# Antibody side chains at the surface of a bacterial DUF1904 protein

How can one antibody complement a surface where oily side chains lie close to acidic and basic ones? This site on a bacterial DUF1904 domain-containing protein spans helices, loops and a strand, and a binder must cover it without leaving polar groups cut off from both water and bonding partners.

Target sequence: MPQLRFHGVTPARLAPVSRALIDQLSEATATARDEFTLECITTQYVFDGQLVDAFPFVEVLWFERGQKVRDLCAQSIAHAMNEAGYPEAESFFIALEPSGYYIAGKPLAQIADKPLAQDGSSDSA

Starting antibody Fv: VH: EVQLVQSGAEVKKPGSSVKVSCKASGGTSSVLIVSWVRQAPGQGLEWMGVIIIEISTTNYAQKFQGRVTITADESTSTAYMELSSLRSEDTAVYYCARLVPLNNGVVLDYWGQGTLVTVSS VL: NFMLTQPHSVSESPGKTVTISCTRSSGSIRSSSIQWYQQRPGSAPTTVIYEDTKRPSGVPDRFSGSIDSSSNSASLTISGLKTEDEADYYCQSYQRFFLVVVFGGGTKLTVL

The two are predicted to dock like this:
């Protein structure tokens, strides 16, 4: 975890940029590379009664790590999308609660008493 | 070649604090993540915490939560570790090391020379 | 949340082979890769194995790493022992989701 869901982005275009993207995200979060899931979502878009081309966007499902980490991850995503041919791609982040995340049927919050990720400044801003 | 150069040895009294510095130097240093590890005399390695220098985001080992503060100055590529309320059991060599994410896990691939902190009455 | 247990010491003669074990107390040894560090007296540790089996540049191929899922353990094997291999050896793992580095207790290798 995190999970990155790519909408309007093909696997053929994502795969060549995916290694560099995972490297950057792993470094931004000090997190092992295989905690990141990259998945392409097949979607059909409708506008004004017609099927239209999807605009590209990236959903990031993660545990909250603060604005500084989020900004750095968002910049890495934007760079990768530009290299993949999607300079217009947008991204947004959805924070999950550890109590709602399960591994082998057990809530993550019950596995350890670990503080959330923190930086050298308050995350309250 | 990246080098991590630490501040010199310190002698401290119980109840005081110590602040150890760790500066990246050498060629194209890109020290993004610094971990702190200590080693008491004759004992094993003990992980203390980590900082992502660029954004000053930290995580601490539970044993040191509340006594350790890790900070950084990105402009000088320097990390700092401050340990408060020192006790004789805190006598150790304190290392900084660069942390690199792997496919599954992390490695500490470059280490500083170590800083001896002696806590004596 | 887990511990890595190593033997306190091992010894063997020059030219022989030694194996140092690293056993994980809970959860699978395969959940995170195992790194191995060599520390000579008075020096900082250096990496001899990463990602279970890989050697950094400059580490001789007589150093090898392995994983045994049935015993939930990792091993460092050093063949053709040399007197300069006398050092302390640490295994290291990572606790996923918690950004926690875990070291084994360390093993003193004596080359007699």
């Amino acid at each position: 975890m995190p999970q990155l869901r790519f909408h309007g982005v093909t696997p053929a275009r994502l795969a060549p940029v995916s290694r560099a993207l995972i490297d950057q995200l792993s470094e931004a979060t000090a997190t092992a590379r295989d905690e990141f899931t990259l998945e392409c979502i097949t979607t059909q878009y409708v506008f004004d009664g017609q099927l239209v081309d999807a605009f590209p966007f990236v959903e990031v499902l993660w545990f909250e790590r603060g604005q500084k980490v989020r900004d750095l991850c968002a910049q890495s995503i934007a760079h990768a999308m530009n290299e993949a041919g999607y300079p217009e791609a947008e991204s947004f982040f959805i924070a999950l609660e550890p109590s709602g995340y399960y591994i082998a049927g057990k809530p993550l919050a019950q596995i350890a008493d670990k503080p959330l990720a923190q930086d050298g400044s308050s995350d309250s801003a | 070649e990246v080098q991590l150069v630490q501040s010199g040895a310190e002698v401290k009294k119980p109840g005081s604090s110590v602040k150890v510095s760790c500066k990246a130097s050498g060629g194209t240093s890109s020290v993004l993540i610094v971990s702190w590890v200590r080693q008491a005399p004759g004992q094993g390695l003990e992980w203390m915490g980590v900082i992502i220098i660029e954004i000053s985001t930290t995580n601490y080992a539970q044993k040191f939560q509340g006594r350790v503060t890790i900070t950084a100055d990105e402009s000088t590529s320097t990390a700092y570790m401050e340990l408060s309320s020192l006790r004789s059991e805190d006598t150790a060599v304190y290392y900084c090391a660069r942390l690199v994410p792997l496919n599954n896990g992390v490695v500490l691939d470059y280490w500083g020379q170590g800083t001896l902190v002696t806590v004596s009455s | 949340n887990f511990m890595l247990t190593q033997p306190h010491s091992v010894s063997e003669s020059p030219g022989k082979t030694v194996t140092i074990s690293c056993t994980r107390s809970s959860g699978s040894i395969r959940s995170s890769s195992i790194q191995w560090y060599q520390q000579r007296p008075g020096s900082a540790p250096t990496t001899v194995i990463y990602e279970d089996t890989k050697r950094p540049s400059g580490v001789p191929d007589r150093f090898s790493g392995s994983i045994d899922s049935s015993s939930n353990s990792a091993s460092l094997t050093i063949s053709g022992l040399k007197t300069e291999d006398e050092a302390d050896y640490y295994c290291q793992s990572y606790q996923r989701f918690f950004l926690v580095v875990v070291f084994g207790g360390g093993t003193k290798l004596t080359v007699l």

HC and LC mark the antibody's heavy and light chains, and numbering runs sequentially along each chain, not by an antibody scheme. Every structure and every effect on binding described here comes from computation, not experiment. Each mutant is made from the running best and compared with it.

## The CDR-L3 and CDR-H3 loops

What does LC F97->K do in CDR-L3?

Prediction: It ranks worse than the starting design. The phenylalanine rests against target M1, Y101, I103 and L108 and has a backbone hydrogen bond to target E35. The lysine mutant cannot be placed reliably, but a charge probably suits this largely nonpolar patch poorly.

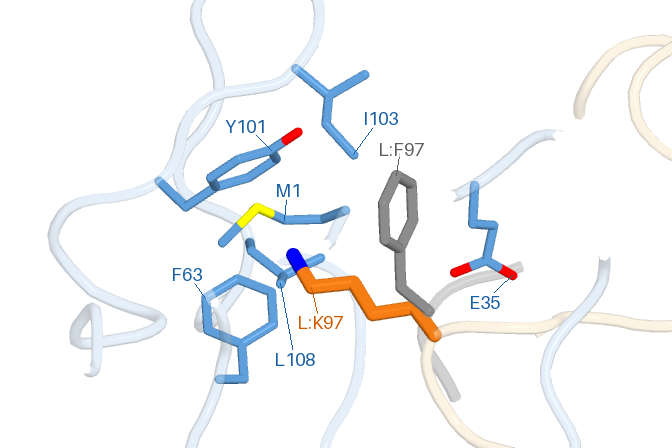
LC F97->K is overlaid on the earlier pose near target M1, Y101, I103 and L108, with the old side chain gray, the new one orange and target residues blue. These views use one predicted model apiece and draw its polar contacts as dashes; the text follows the consensus of the predictions, so the two can differ.

How does HC N103->E fare in CDR-H3?

Prediction: This replacement is predicted to be damaging. The asparagine hydrogen-bonds to target R33, and its backbone bonds to that of target D34. Glutamate might seem a natural partner for arginine, but its position is uncertain, and the neighboring target aspartate may repel it.

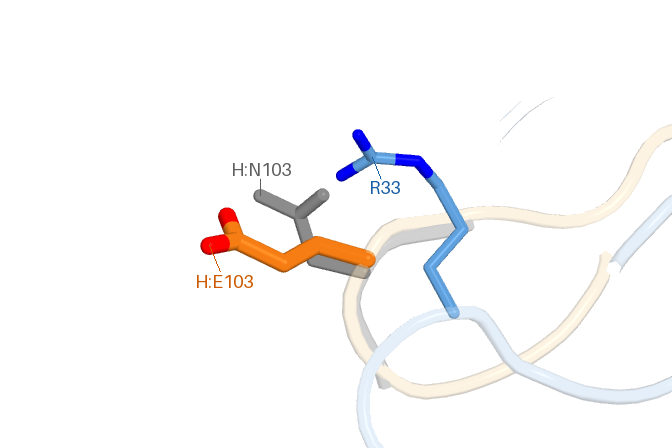
HC N103->E is overlaid on the earlier pose beside target R33.

What follows from LC R96->Y in CDR-L3?

Prediction: The mutant ranks worse, so the starting design remains the running best. The arginine forms a salt bridge with target D34 and lies against target E35. The model leaves the tyrosine's contacts unresolved, but losing a positive charge beside these acids is a likely cost.

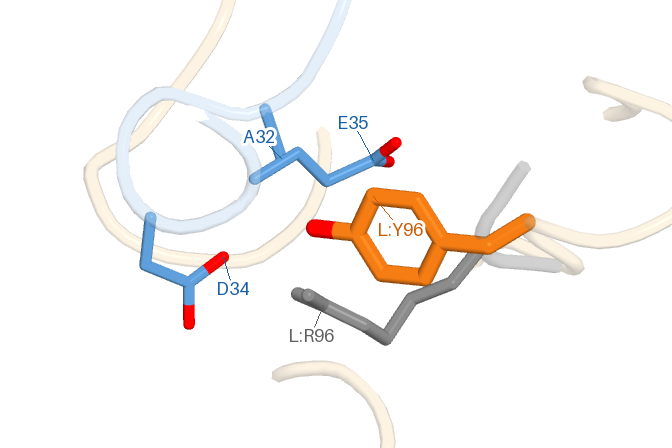
LC R96->Y is overlaid on the earlier pose with target A32, D34 and E35.

What does LC F97->Y do?

Prediction: It ranks better and becomes the running best. Tyrosine keeps the contacts with target M1, I103 and L108, though the contact with target Y101 and the backbone bond to target E35 drop out. Elsewhere, HC Y60 gains a backbone hydrogen bond to target K114. Keeping an aromatic ring may explain why tyrosine fits where lysine does not, but the local contacts do not explain its edge over phenylalanine.

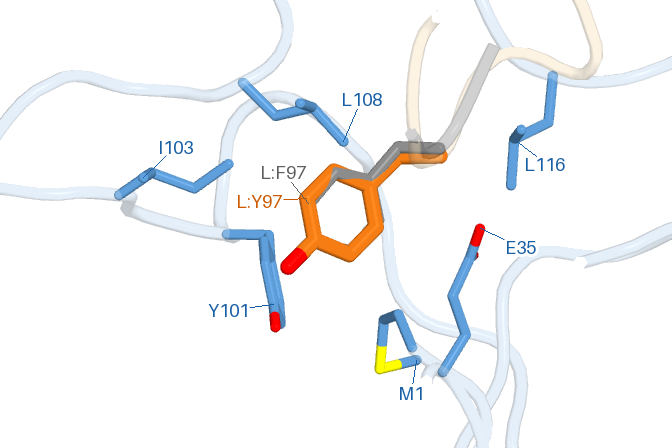
LC F97->Y is shown among target M1, E35, Y101, I103 and L108.

How does the neighboring LC F98->W compare?

Prediction: It is predicted to be tolerated, ranking about the same, and is not carried forward. Both rings contact target L108, A112, K114 and P115. Tryptophan also reaches target P98 and hydrogen-bonds to the backbone of target A112. There seems to be room for a larger ring, although the added contacts bring no clear benefit.

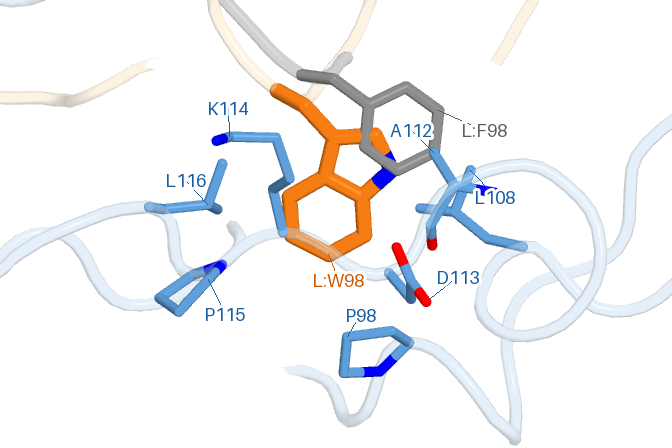
LC F98->W is shown with target P98, L108, A112, K114 and P115.

## The CDR-H2 loop

What is the effect of HC T58->A?

Prediction: The replacement is predicted to be advantageous and joins LC Y97 in the running best. Threonine only grazes target A117 and Q118, and alanine is similarly marginal against target L116 and A117. The backbone bond from HC Y60 to target K114 is lost. A smaller side chain may let the loop settle beside this target strand, but the contacts give no clear reason for the gain.

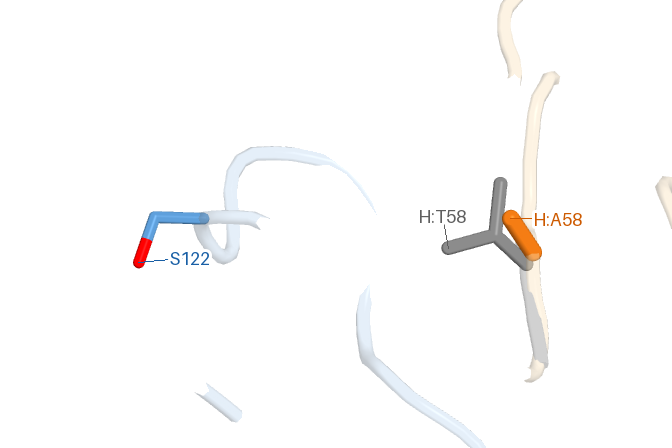
HC T58->A is shown with target S122.

What happens with HC I55->R?

Prediction: The mutant ranks far worse. Isoleucine sits against target K68, V69 and L72, a helical surface that offers hydrocarbon from valine, leucine and the lysine stem. No dependable arrangement emerges for arginine, whose length and positive charge probably fit badly there.

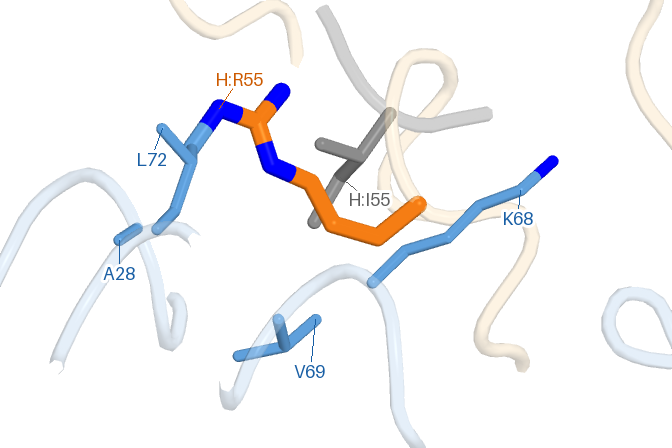
HC I55->R is shown near target A28, K68, V69 and L72.

And with HC I55->D?

Prediction: This one also ranks far worse. Aspartate could in principle pair with target K68, but the model finds no trustworthy placement to succeed the isoleucine's packing. Since both charges fare badly, the likely need is for nonpolar contact with target V69 and L72. HC I55 stays.

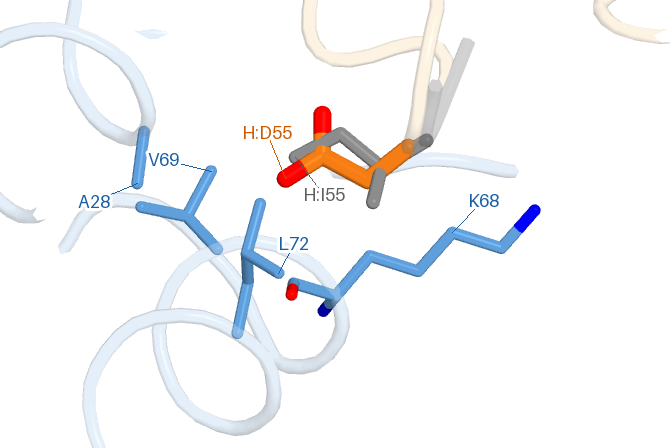
HC I55->D is overlaid on the earlier pose near target A28, K68, V69 and L72.

## Along CDR-L3

How does LC F98->E fare?

Prediction: It is predicted to be damaging. In the running best, the phenylalanine lies against target F63, P98, L108, A112, K114 and P115. Glutamate only skims target L108, I111, A112 and D113, and LC R96 loses its packing against target E35. Together with the tolerated tryptophan, this suggests that the position needs a broad, mostly nonpolar side chain.

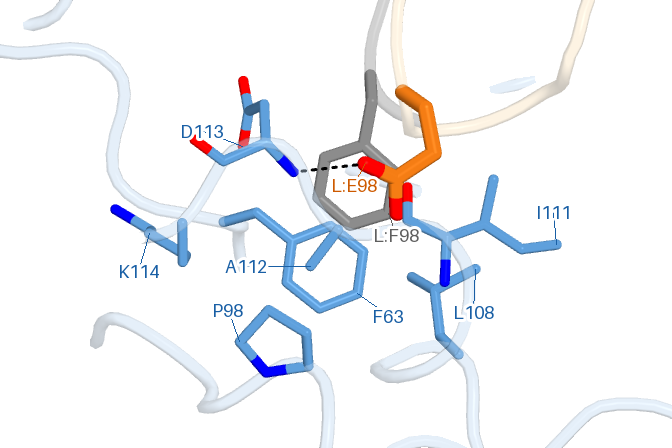
LC F98->E is shown among target F63, P98, L108, A112 and K114.

What does LC R96->N do?

Prediction: It ranks far worse. The arginine's salt bridge to target D34 and contact with target E35 give way to an arrangement too uncertain to interpret. Asparagine, like tyrosine, is neutral, which supports the inference that charge matters here. Its short reach may add to the cost.

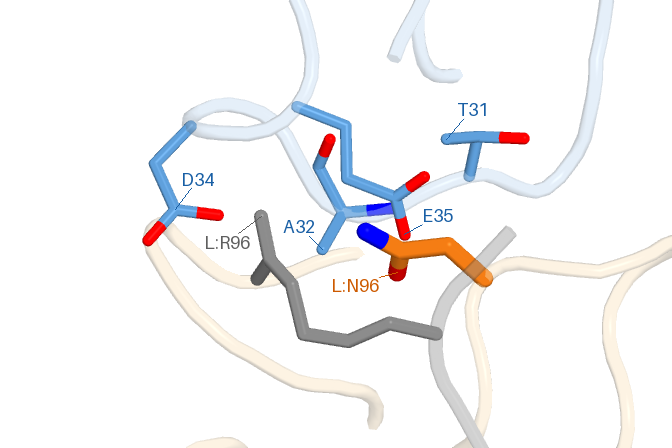
LC R96->N is overlaid on the earlier pose with target T31, A32, D34 and E35.

Where does LC Q95->L rank?

Prediction: It ranks worse, and glutamine is kept. The glutamine just brushes target I111, while leucine makes only glancing contact with target A125. Such faint contacts do not account for the result.

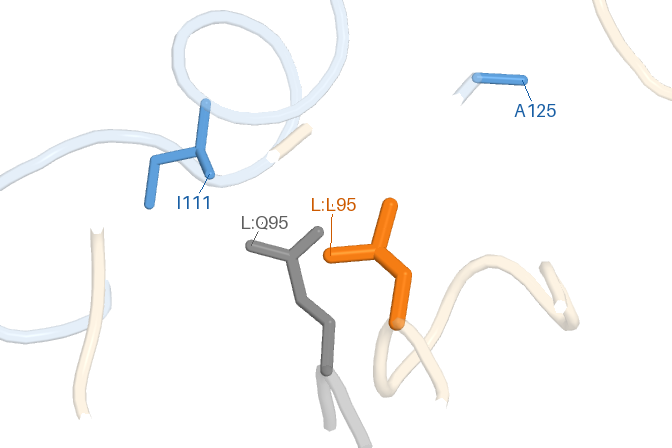
LC Q95->L is shown with target I111 and A125.

## Around target residues A30 to D34

What comes of HC N104->D in CDR-H3?

Prediction: The ranking is essentially unchanged, and the running best keeps asparagine. That residue leans on target D34, whereas aspartate has only slight contact with target A32 and D34. The position may be peripheral enough to accept a negative charge near an acid.

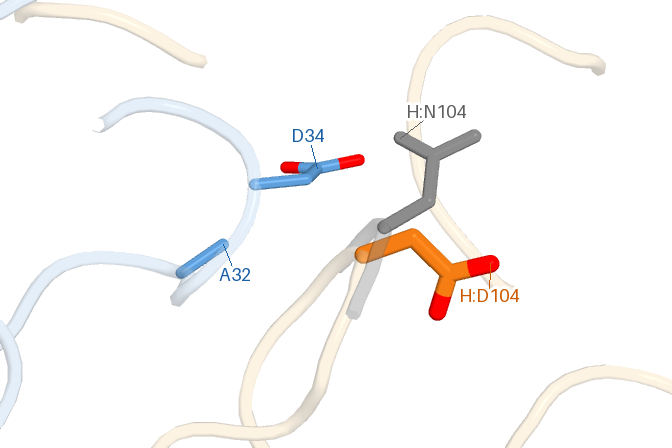
HC N104->D is shown beside target A32 and D34.

What is the effect of LC L99->S in CDR-L3?

Prediction: The mutant ranks far better and becomes the running best. Leucine's contact with target A30 is exchanged for a hydrogen bond from serine to target T31. In the heavy-chain framework, HC Y60 gains a hydrogen bond to target Q118 and HC Q65 meets target L116, while HC I52 in CDR-H2 loses contact with target T29. A small polar side chain may both satisfy the target threonine and let the antibody seat differently, so the gain need not come from the local bond alone.

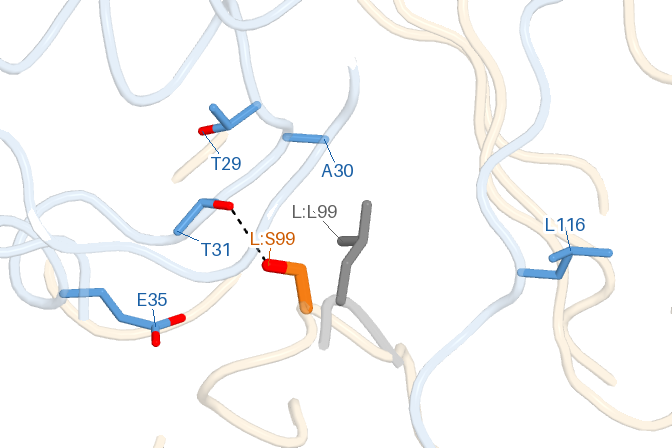
LC L99->S is shown with target T29, A30, T31, E35 and L116.

How does HC L99->E fare in CDR-H3?

Prediction: This replacement is predicted to be damaging and is not kept. The heavy-chain leucine covers target A30, which glutamate scarcely reaches. HC I52 gains contacts with target T29 and A30, and LC N1 gains a hydrogen bond to target D113. However, HC Y60 loses its hydrogen bond to target Q118, and LC V100 parts from target P115. A carboxylate is probably a poor partner for alanine's methyl group, though the wider shifts may also matter.

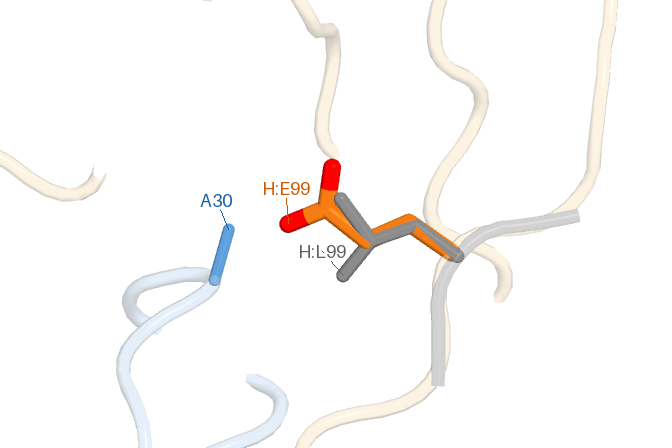
HC L99->E is shown beside target A30.

## The whole interface

The best design in this series carries LC F97->Y, HC T58->A and LC L99->S, and it ranks far better than the start. Its interface is predicted with confidence, and LC Y97 here shows the contact with target Y101 and the backbone bond to target E35 that were absent when it was introduced.

Its sequence: VH: EVQLVQSGAEVKKPGSSVKVSCKASGGTSSVLIVSWVRQAPGQGLEWMGVIIIEISTANYAQKFQGRVTITADESTSTAYMELSSLRSEDTAVYYCARLVPLNNGVVLDYWGQGTLVTVSS VL: NFMLTQPHSVSESPGKTVTISCTRSSGSIRSSSIQWYQQRPGSAPTTVIYEDTKRPSGVPDRFSGSIDSSSNSASLTISGLKTEDEADYYCQSYQRYFSVVVFGGGTKLTVL

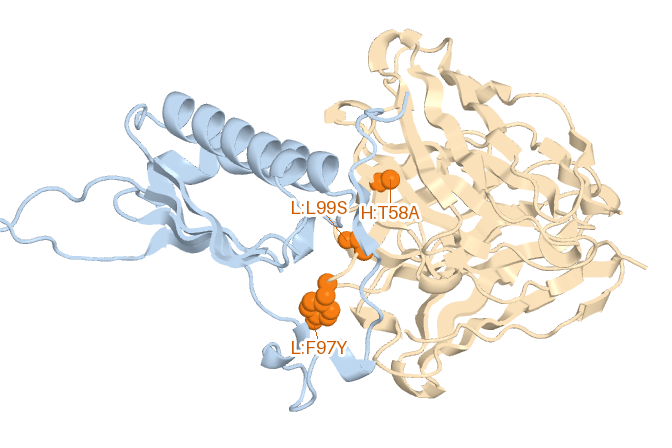
The whole final complex is shown with the target pale blue, the binder pale orange and the side chains that differ from the start as orange spheres.

What does this target want from a binder?

The predictions favor aromatic rings in CDR-L3: tyrosine at LC 97 against target M1, F63, Y101, I103 and L108, and phenylalanine or tryptophan at LC 98 against the surface around target L108, A112 and P115. They also favor aliphatic side chains, with HC I55 on the target helix bearing V69 and L72, and HC L99 over target A30.

Among polar contacts, they favor positive LC R96 at target D34, neutral HC N103 at target R33 and small, hydrogen-bonding LC S99 at target T31. At the margins, alanine ranks above threonine at HC 58, glutamine ranks above leucine at LC 95, and HC 104 accepts asparagine or aspartate.

The changes predicted to be worth avoiding are removing the charge at LC 96, making HC 103 acidic, and putting charged side chains at the packing positions LC 97, LC 98, HC 55 and HC 99, even where an opposite charge lies nearby on the target.